# Tuning a nanobody against Suppressor for copper-sensitivity C

The target is Suppressor for copper-sensitivity C, from Enterobacterales: MKKILITFLLFFASAQVMAADPITPDQEQRAQKLIYDFLFNDPDSPRIGAKNPTLTLVVFTDYNCPYCKKFDPYLEKIVEKHPQVAVVFKFLPFRSESSLTAARDALTVWRSHPEQFMKFNETLMAKKGYHDDASIQEAQKRAGVNVSTPDDTSLVTVKRSLIIAEKLGIQGTPATLIGEGLLPGWVPFEQFDEMVTDALKNR

The starting binder is a nanobody of 116 residues: QLQLVESGGGLVQAGGSMRLSCAASGSIIIYPMGWHRQAPGKQRELVAAIFSDSTIYDDSVKGRFTISRDNTKNTVYLQMNSLKVEDTAVYYCARQDGVIKPRLYWGQGTQVTVSS

This is the structural model for those sequences.
Amino acid sequence: MKKILITFLLFFASAQVMAADPITPDQEQRAQKLIYDFLFNDPDSPRIGAKNPTLTLVVFTDYNCPYCKKFDPYLEKIVEKHPQVAVVFKFLPFRSESSLTAARDALTVWRSHPEQFMKFNETLMAKKGYHDDASIQEAQKRAGVNVSTPDDTSLVTVKRSLIIAEKLGIQGTPATLIGEGLLPGWVPFEQFDEMVTDALKNR
Amino acid sequence: QLQLVESGGGLVQAGGSMRLSCAASGSIIIYPMGWHRQAPGKQRELVAAIFSDSTIYDDSVKGRFTISRDNTKNTVYLQMNSLKVEDTAVYYCARQDGVIKPRLYWGQGTQVTVSS
């Protein structure tokens, strides 16, 4: 049985995607539903844009990733341009321990003060280089929030994001789920917009 | 609707080379793309796949075949070198849609015949 290395290799005609024991169709459907609900319907994951979207983008990101910082301004721009589009944020703290600290604070802000999330997110992404405790505190002050202790749910959400990213073959940031496809990395806004527009046509 | 059109197949002598092309009617950059083949009386099997900067090859073609893509032309290529009679098959281009529940879209296929 050949192993799957990318995002579910092109083996549909031959076998299961995973190297593990075969699962029943009912078990597969339940796993797919859990992944779908975490990606698109998780209230503990920040979201912006349309309230009743026809297309929801899922961005996997890291506050210390240089290309994530470059990509992040596109997210507000795309939901402003396409009123039927929403964006969900998932954090994969790959770069350093402060990636985890920033992610947990952002998720805590989302749960307690969701209206301040985007200001906090933007401030974290605007800083060049890696965050430390001082720069994260400064971003909290600018967003008008105070996270003295991140909530336990924030850690659970990050752990689920790491598990789901691994199952989907996502090994780096940024990565953006767009309709039926996955954009790995950064592209110019015009290309990103074309992918979103194409996904909207294929609804 | 997605269309995948293969070209470049034909007759080639063993030890020779051939390049297959697959033109897609839409963007390929965010989708895994691949080549499968089906020999007479056998099931269709994966030959090579590409996504982002990652590639996978069946053991029988490693070192002889190279998959590549040109995202601006929405085209995937299969360079086949050191061809063997057992490489004779219909070669199909495929695009994988669905990150959570994958499914494949297929081209019509192009025949490759390797003569001894």

The site includes the target's strands and loop from L177 to P184, its helical residues Q32, I35, Y36, L39, L168 and M195, and a hydrophobic stretch near its N-terminus. The nanobody meets it with its three binding loops, CDR1, CDR2 and CDR3. Numbering runs sequentially along each chain and follows no antibody scheme.

All structures and binding outcomes here are computed, not measured. Each variant adds one mutation to the template, meaning the best design so far, and is compared with it.

## D97N

Is D97N a gain, a loss, or a wash?

Prediction: A gain.

In CDR3, the binder's D97 rests against target E180, bringing two negative charges together. Asparagine is similar in size but neutral, and it keeps the contact while adding a hydrogen bond to E180. Trading repulsion for a bond probably helps, though the pose also shifts and rearranges contacts along the target's N-terminal stretch. D97N joins the template.

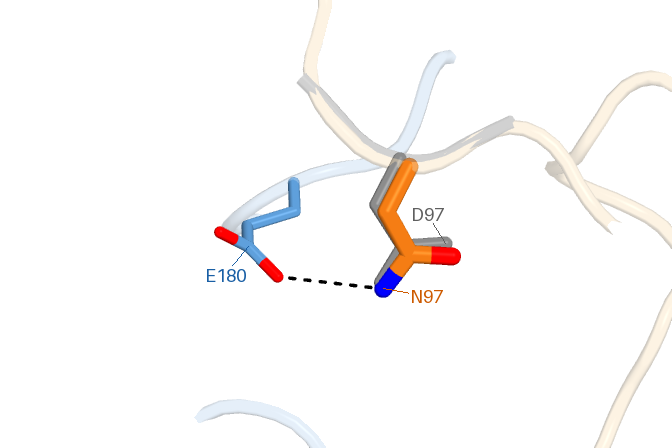
D97N beside target E180, with the old side chain in gray, the new one in orange and the target in blue. These views use one predicted model apiece and draw its polar contacts as dashes; some don't hold up in repeat predictions, and the text doesn't count them.

## R103M

Where does the R103M variant land relative to the template?

Prediction: Below it.

The binder's R103, in CDR3, forms a salt bridge with target E180. Methionine is also long, but it has no charge and finds no lasting contact. Losing the charge pair is the likely cost, and R103 stays.

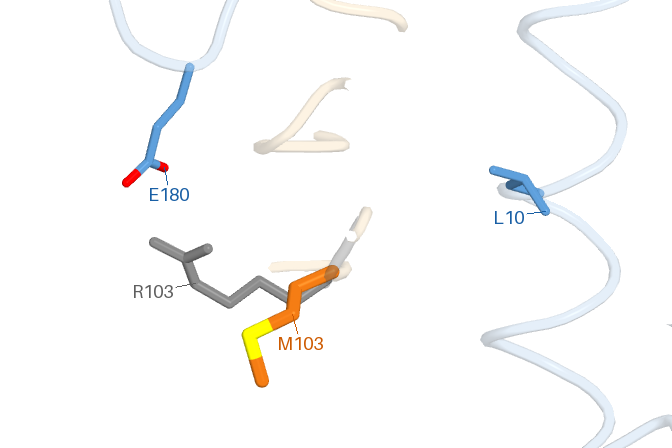
R103M with target L10 and E180.

## I30Y

Is I30Y favourable or unfavourable for binding?

Prediction: Strongly unfavourable.

In CDR1, I30 lies against target G181, L182, L183 and M195, and its backbone hydrogen-bonds to that of L182. Tyrosine keeps the bond but packs only against L183 and M195, while the binder's neighbouring I29 loses M195. A rigid ring seems to fit this spot poorly, so the template keeps isoleucine.

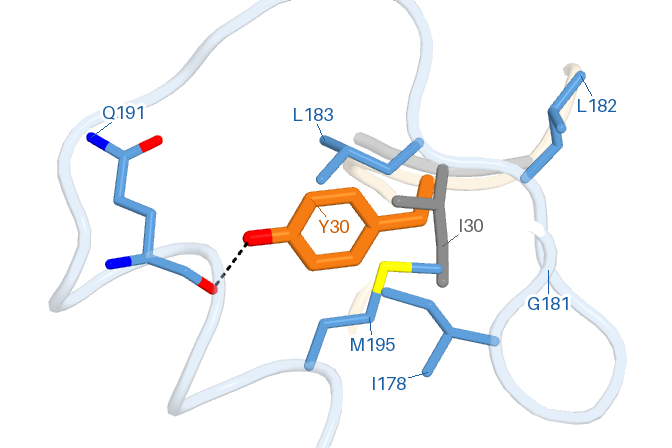
I30Y among target G181, L182, L183 and M195.

## I100Q

Is the I100Q variant a weaker or stronger partner for the target?

Prediction: Much weaker, it appears.

I100 in CDR3 nestles against Q32, I35, Y36 and L39 on a target helix. Glutamine hydrogen-bonds to the backbone of Q32 but retains only the packing with I35. The salt bridge from binder R103 to target E180 also disappears. A polar bond apparently cannot repay the lost hydrophobic packing, and I100 remains.

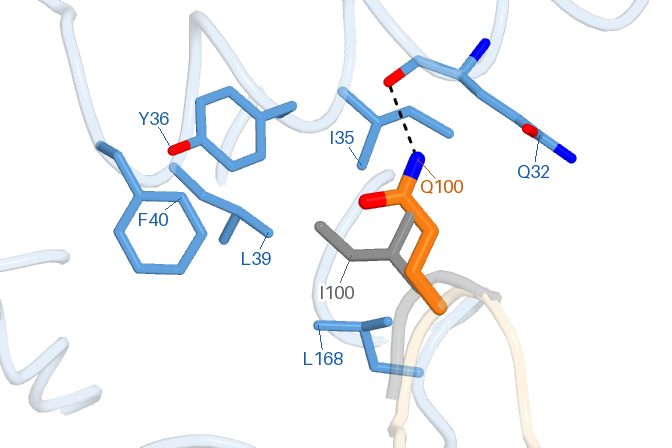
I100Q with target Q32, I35, Y36 and L39.

## G98H

A quick check on G98H: gain, loss, or wash?

Prediction: A large loss.

The backbone of G98, in CDR3, hydrogen-bonds to the backbone of target E180. With histidine, the binder cannot be placed reliably, so its new contacts are unknown. Such a close approach may leave no room for a side chain, or may need a backbone shape that glycine adopts easily. The template keeps G98.

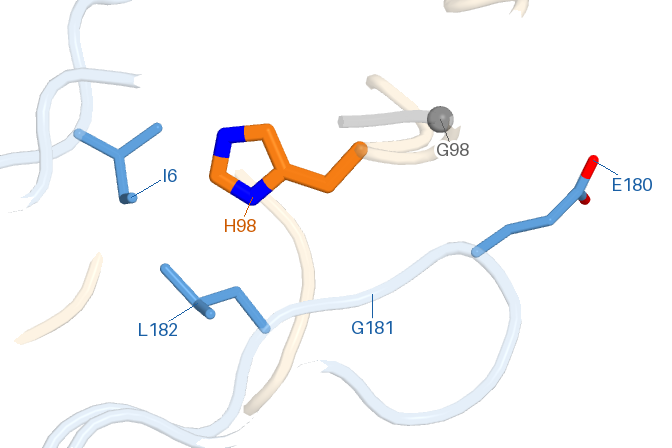
G98H laid onto the template's pose, with target I6, E180, G181 and L182.

## I30M

Does the I30M variant land above or below the template?

Prediction: Above it.

Methionine preserves this CDR1 position's contacts with target G181, L182, L183 and M195, including the backbone bond, and also reaches I178. Elsewhere, binder F51 moves from target I6 to L5. A flexible, nonpolar chain can plausibly follow this surface where tyrosine's ring cannot. The template now carries I30M and D97N.

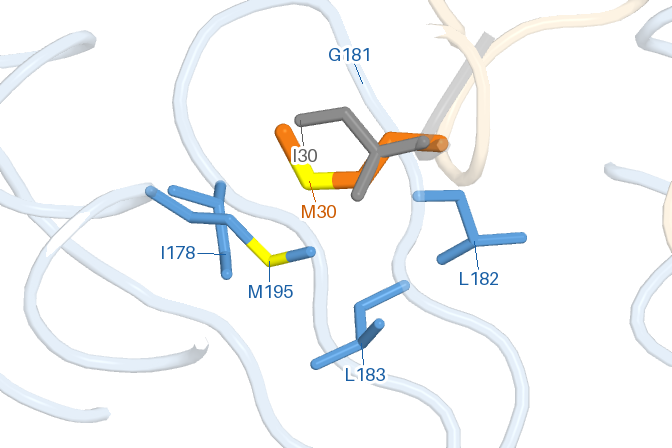
I30M among target I178, G181, L182, L183 and M195.

## I56F

Would you call I56F favourable or unfavourable for binding?

Prediction: Neither; it looks neutral.

In the template, I56 of CDR2 has no persistent partner. Phenylalanine reaches target L10, but binder F51 loses target L5 and binder V99 loses target G181. These changes may offset each other, and the mutation is not kept.

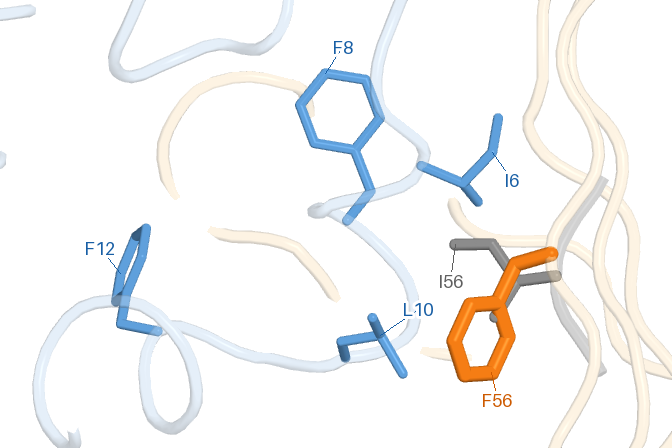
I56F with target I6, F8, L10 and F12.

## A94F

Does A94F make the nanobody a weaker or stronger partner?

Prediction: Apparently neither.

At the base of CDR3, neither alanine nor phenylalanine holds a contact with the target. The extra hydrophobic bulk presumably adds little because it engages nothing across the interface. A94 stays.

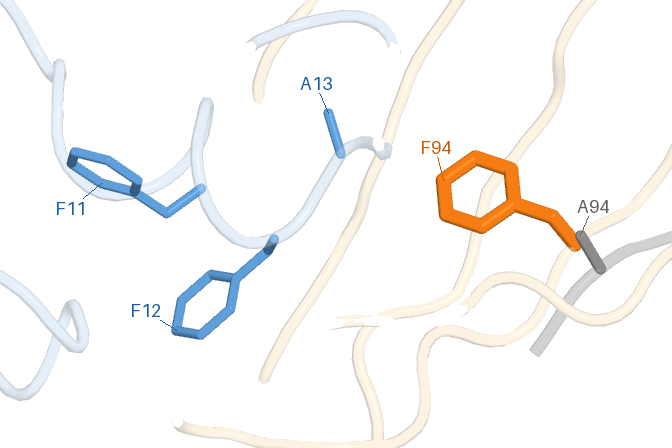
A94F with target F11, F12 and A13.

## L104I

Does L104I come out as a gain, a loss, or a wash?

Prediction: A wash.

L104 in CDR3 leans on target F11, a contact that isoleucine gives up. Binder V99 also loses target G181, while binder S54 picks up target F8. The F11 contact seems minor or replaceable, and the template is unchanged.

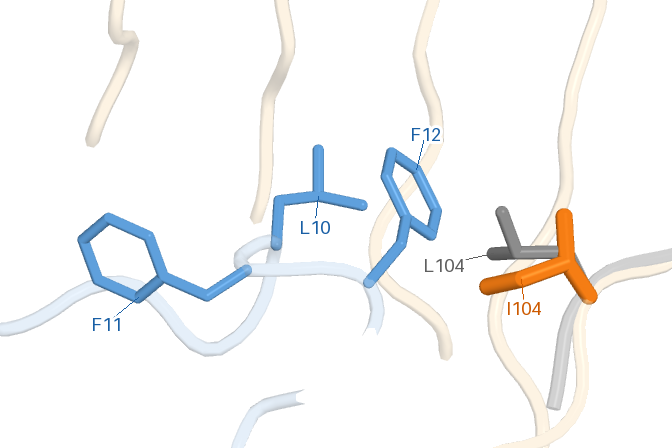
L104I with target L10, F11 and F12.

## P102N

Where does P102N leave the design relative to the template?

Prediction: Below it.

P102 in CDR3 makes no stable contact with the target, and asparagine only grazes target L10. The pose shifts, however, and binder F51 loses target L5. Proline restricts the backbone, so it may help by holding the loop in shape. It is retained.

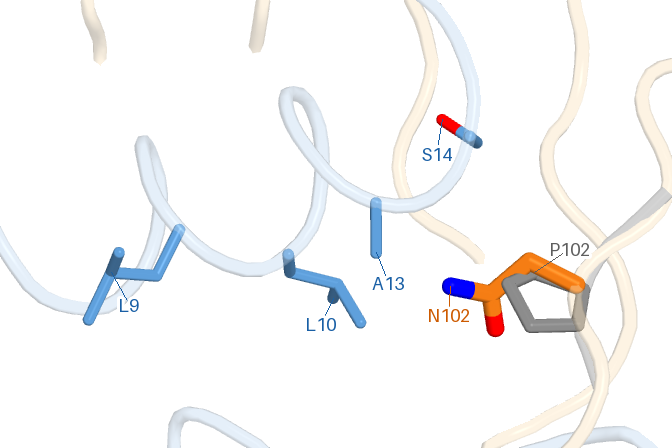
P102N with target L9, L10, A13 and S14.

## P32E

For binding, is P32E favourable or unfavourable?

Prediction: Unfavourable.

P32 in CDR1 sits against target F8. Glutamate gives that up and merely brushes target F12, while binder F51 and V99 lose target L5 and G181, respectively. A charged group is probably a poor match for these aromatic rings, and P32 stays.

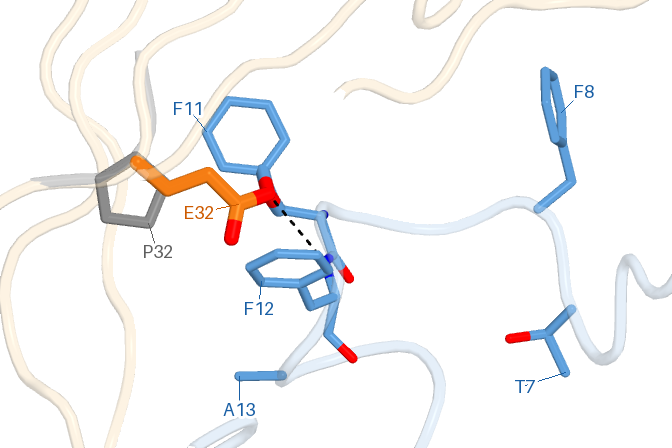
P32E with target F8, F11 and F12.

## M30K

Is the M30K variant a stronger or weaker partner than the template?

Prediction: Weaker, it appears.

Lysine keeps all of methionine's contacts in CDR1 and adds a hydrogen bond to the backbone of target I178. Binder I29 gains target L183, and binder F51 loses target L5. The contacts alone do not explain the drop. One reasonable inference is that pulling a charge out of water onto a hydrophobic patch costs more than the bond returns. M30 remains.

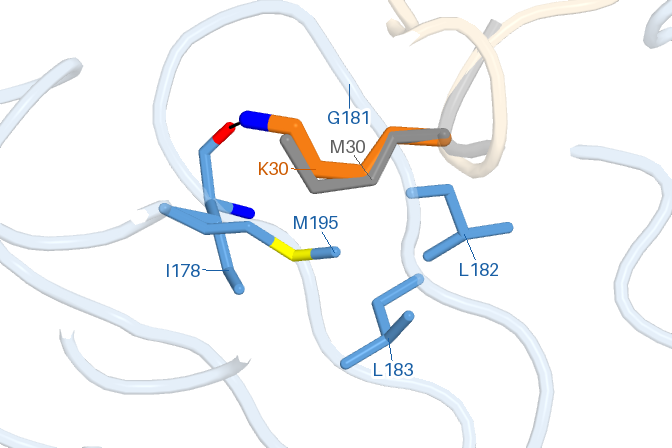
M30K among target I178, G181, L182, L183 and M195.

## I50E

What about I50E: gain, loss, or wash?

Prediction: A wash.

I50 in CDR2 has no regular contact with the target, and glutamate only skims target F8. Binder F51 loses target L5 at no evident cost. The charge may be tolerated because this position hardly takes part in the interface. The mutation is not carried forward.

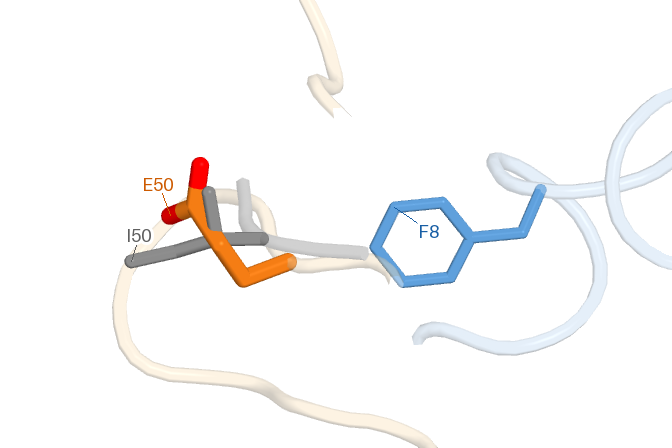
I50E with target F8.

## F51H

Relative to the template, where does the F51H variant sit?

Prediction: Below it.

F51 in CDR2 spans two parts of the target, touching L5 and F8 as well as L182 and P184. Histidine keeps only a faint contact with L182, although binder Q96 gains target L10. The smaller, more polar ring seems less suited to this hydrophobic cluster, so F51 stays.

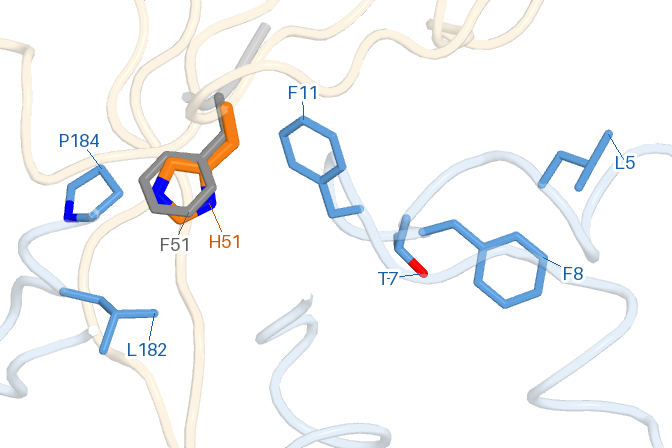
F51H among target L5, F8, L182 and P184.

## Q96Y

Does Q96Y favour or disfavour binding?

Prediction: It disfavours it.

Q96 in CDR3 hydrogen-bonds to the backbone of target T7 and rests against F8. Tyrosine holds neither contact, the pose moves, and binder V99 loses target G181. The ring probably cannot fit where the slimmer amide does. The template keeps Q96.

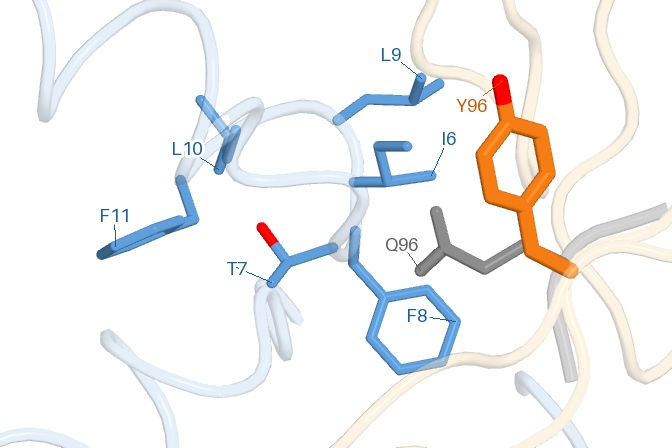
Q96Y with the target stretch from I6 to F11.

## S27D

Does S27D give the target a weaker or stronger partner?

Prediction: Apparently neither.

S27 in CDR1 has no settled contact, and aspartate just reaches target M195. Binder F51 and V99 lose target L5 and G181, respectively, with little apparent effect. At the rim of the site, the charge can presumably stay in water. The mutation is not adopted.

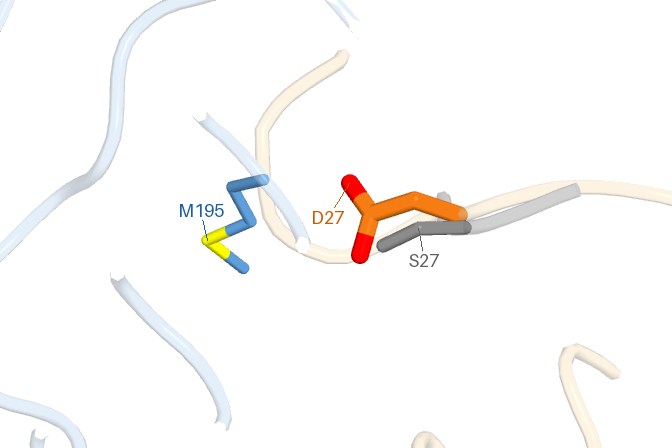
S27D with target M195.

## The resulting design

The best design overall carries I30M and D97N: QLQLVESGGGLVQAGGSMRLSCAASGSIIMYPMGWHRQAPGKQRELVAAIFSDSTIYDDSVKGRFTISRDNTKNTVYLQMNSLKVEDTAVYYCARQNGVIKPRLYWGQGTQVTVSS

It is predicted to be a far better binder than the starting nanobody, and its interface is modelled with confidence.

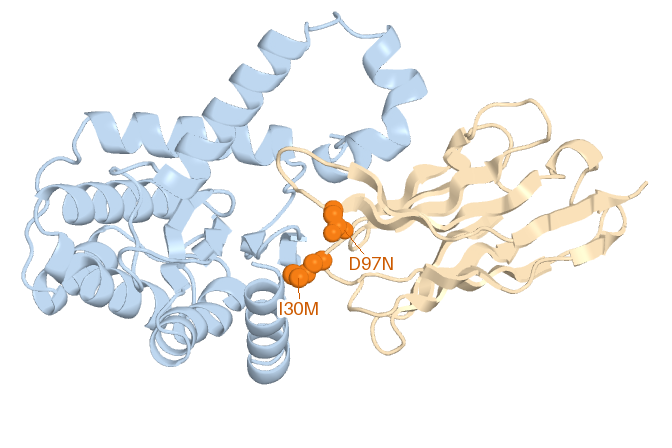
The whole final complex, with the target in pale blue, the binder in pale orange, and the side chains from I30M and D97N as orange spheres.

## What this target wants from a binder

Around target E180, the predictions favour a neutral hydrogen-bonding amide at binder position 97, a positive arginine at 103, and glycine at 98 for a close backbone approach. Near the target's N-terminus, they favour glutamine at binder position 96, which bonds to the backbone of target T7.

On the hydrophobic surfaces, they favour nonpolar side chains of matching shape. Flexible methionine at binder position 30 covers target I178, G181 to L183, and M195. Isoleucine at 100 meets the target helix from Q32 to L39, and phenylalanine at 51 links target F8 with L182 and P184. Proline is preferred at binder position 32, against target F8, and at 102, perhaps for loop shape.

The predictions argue against an acid at binder position 97, charges at 30 or 32, polar replacements at 51 or 100, and rings at 30, 96 or 98. The mutations tried at 27, 50, 56, 94 and 104 make little difference. An added hydrogen bond is not enough by itself: in these models it accompanies a gain at target E180, but a loss where it brings a polar group onto a hydrophobic patch.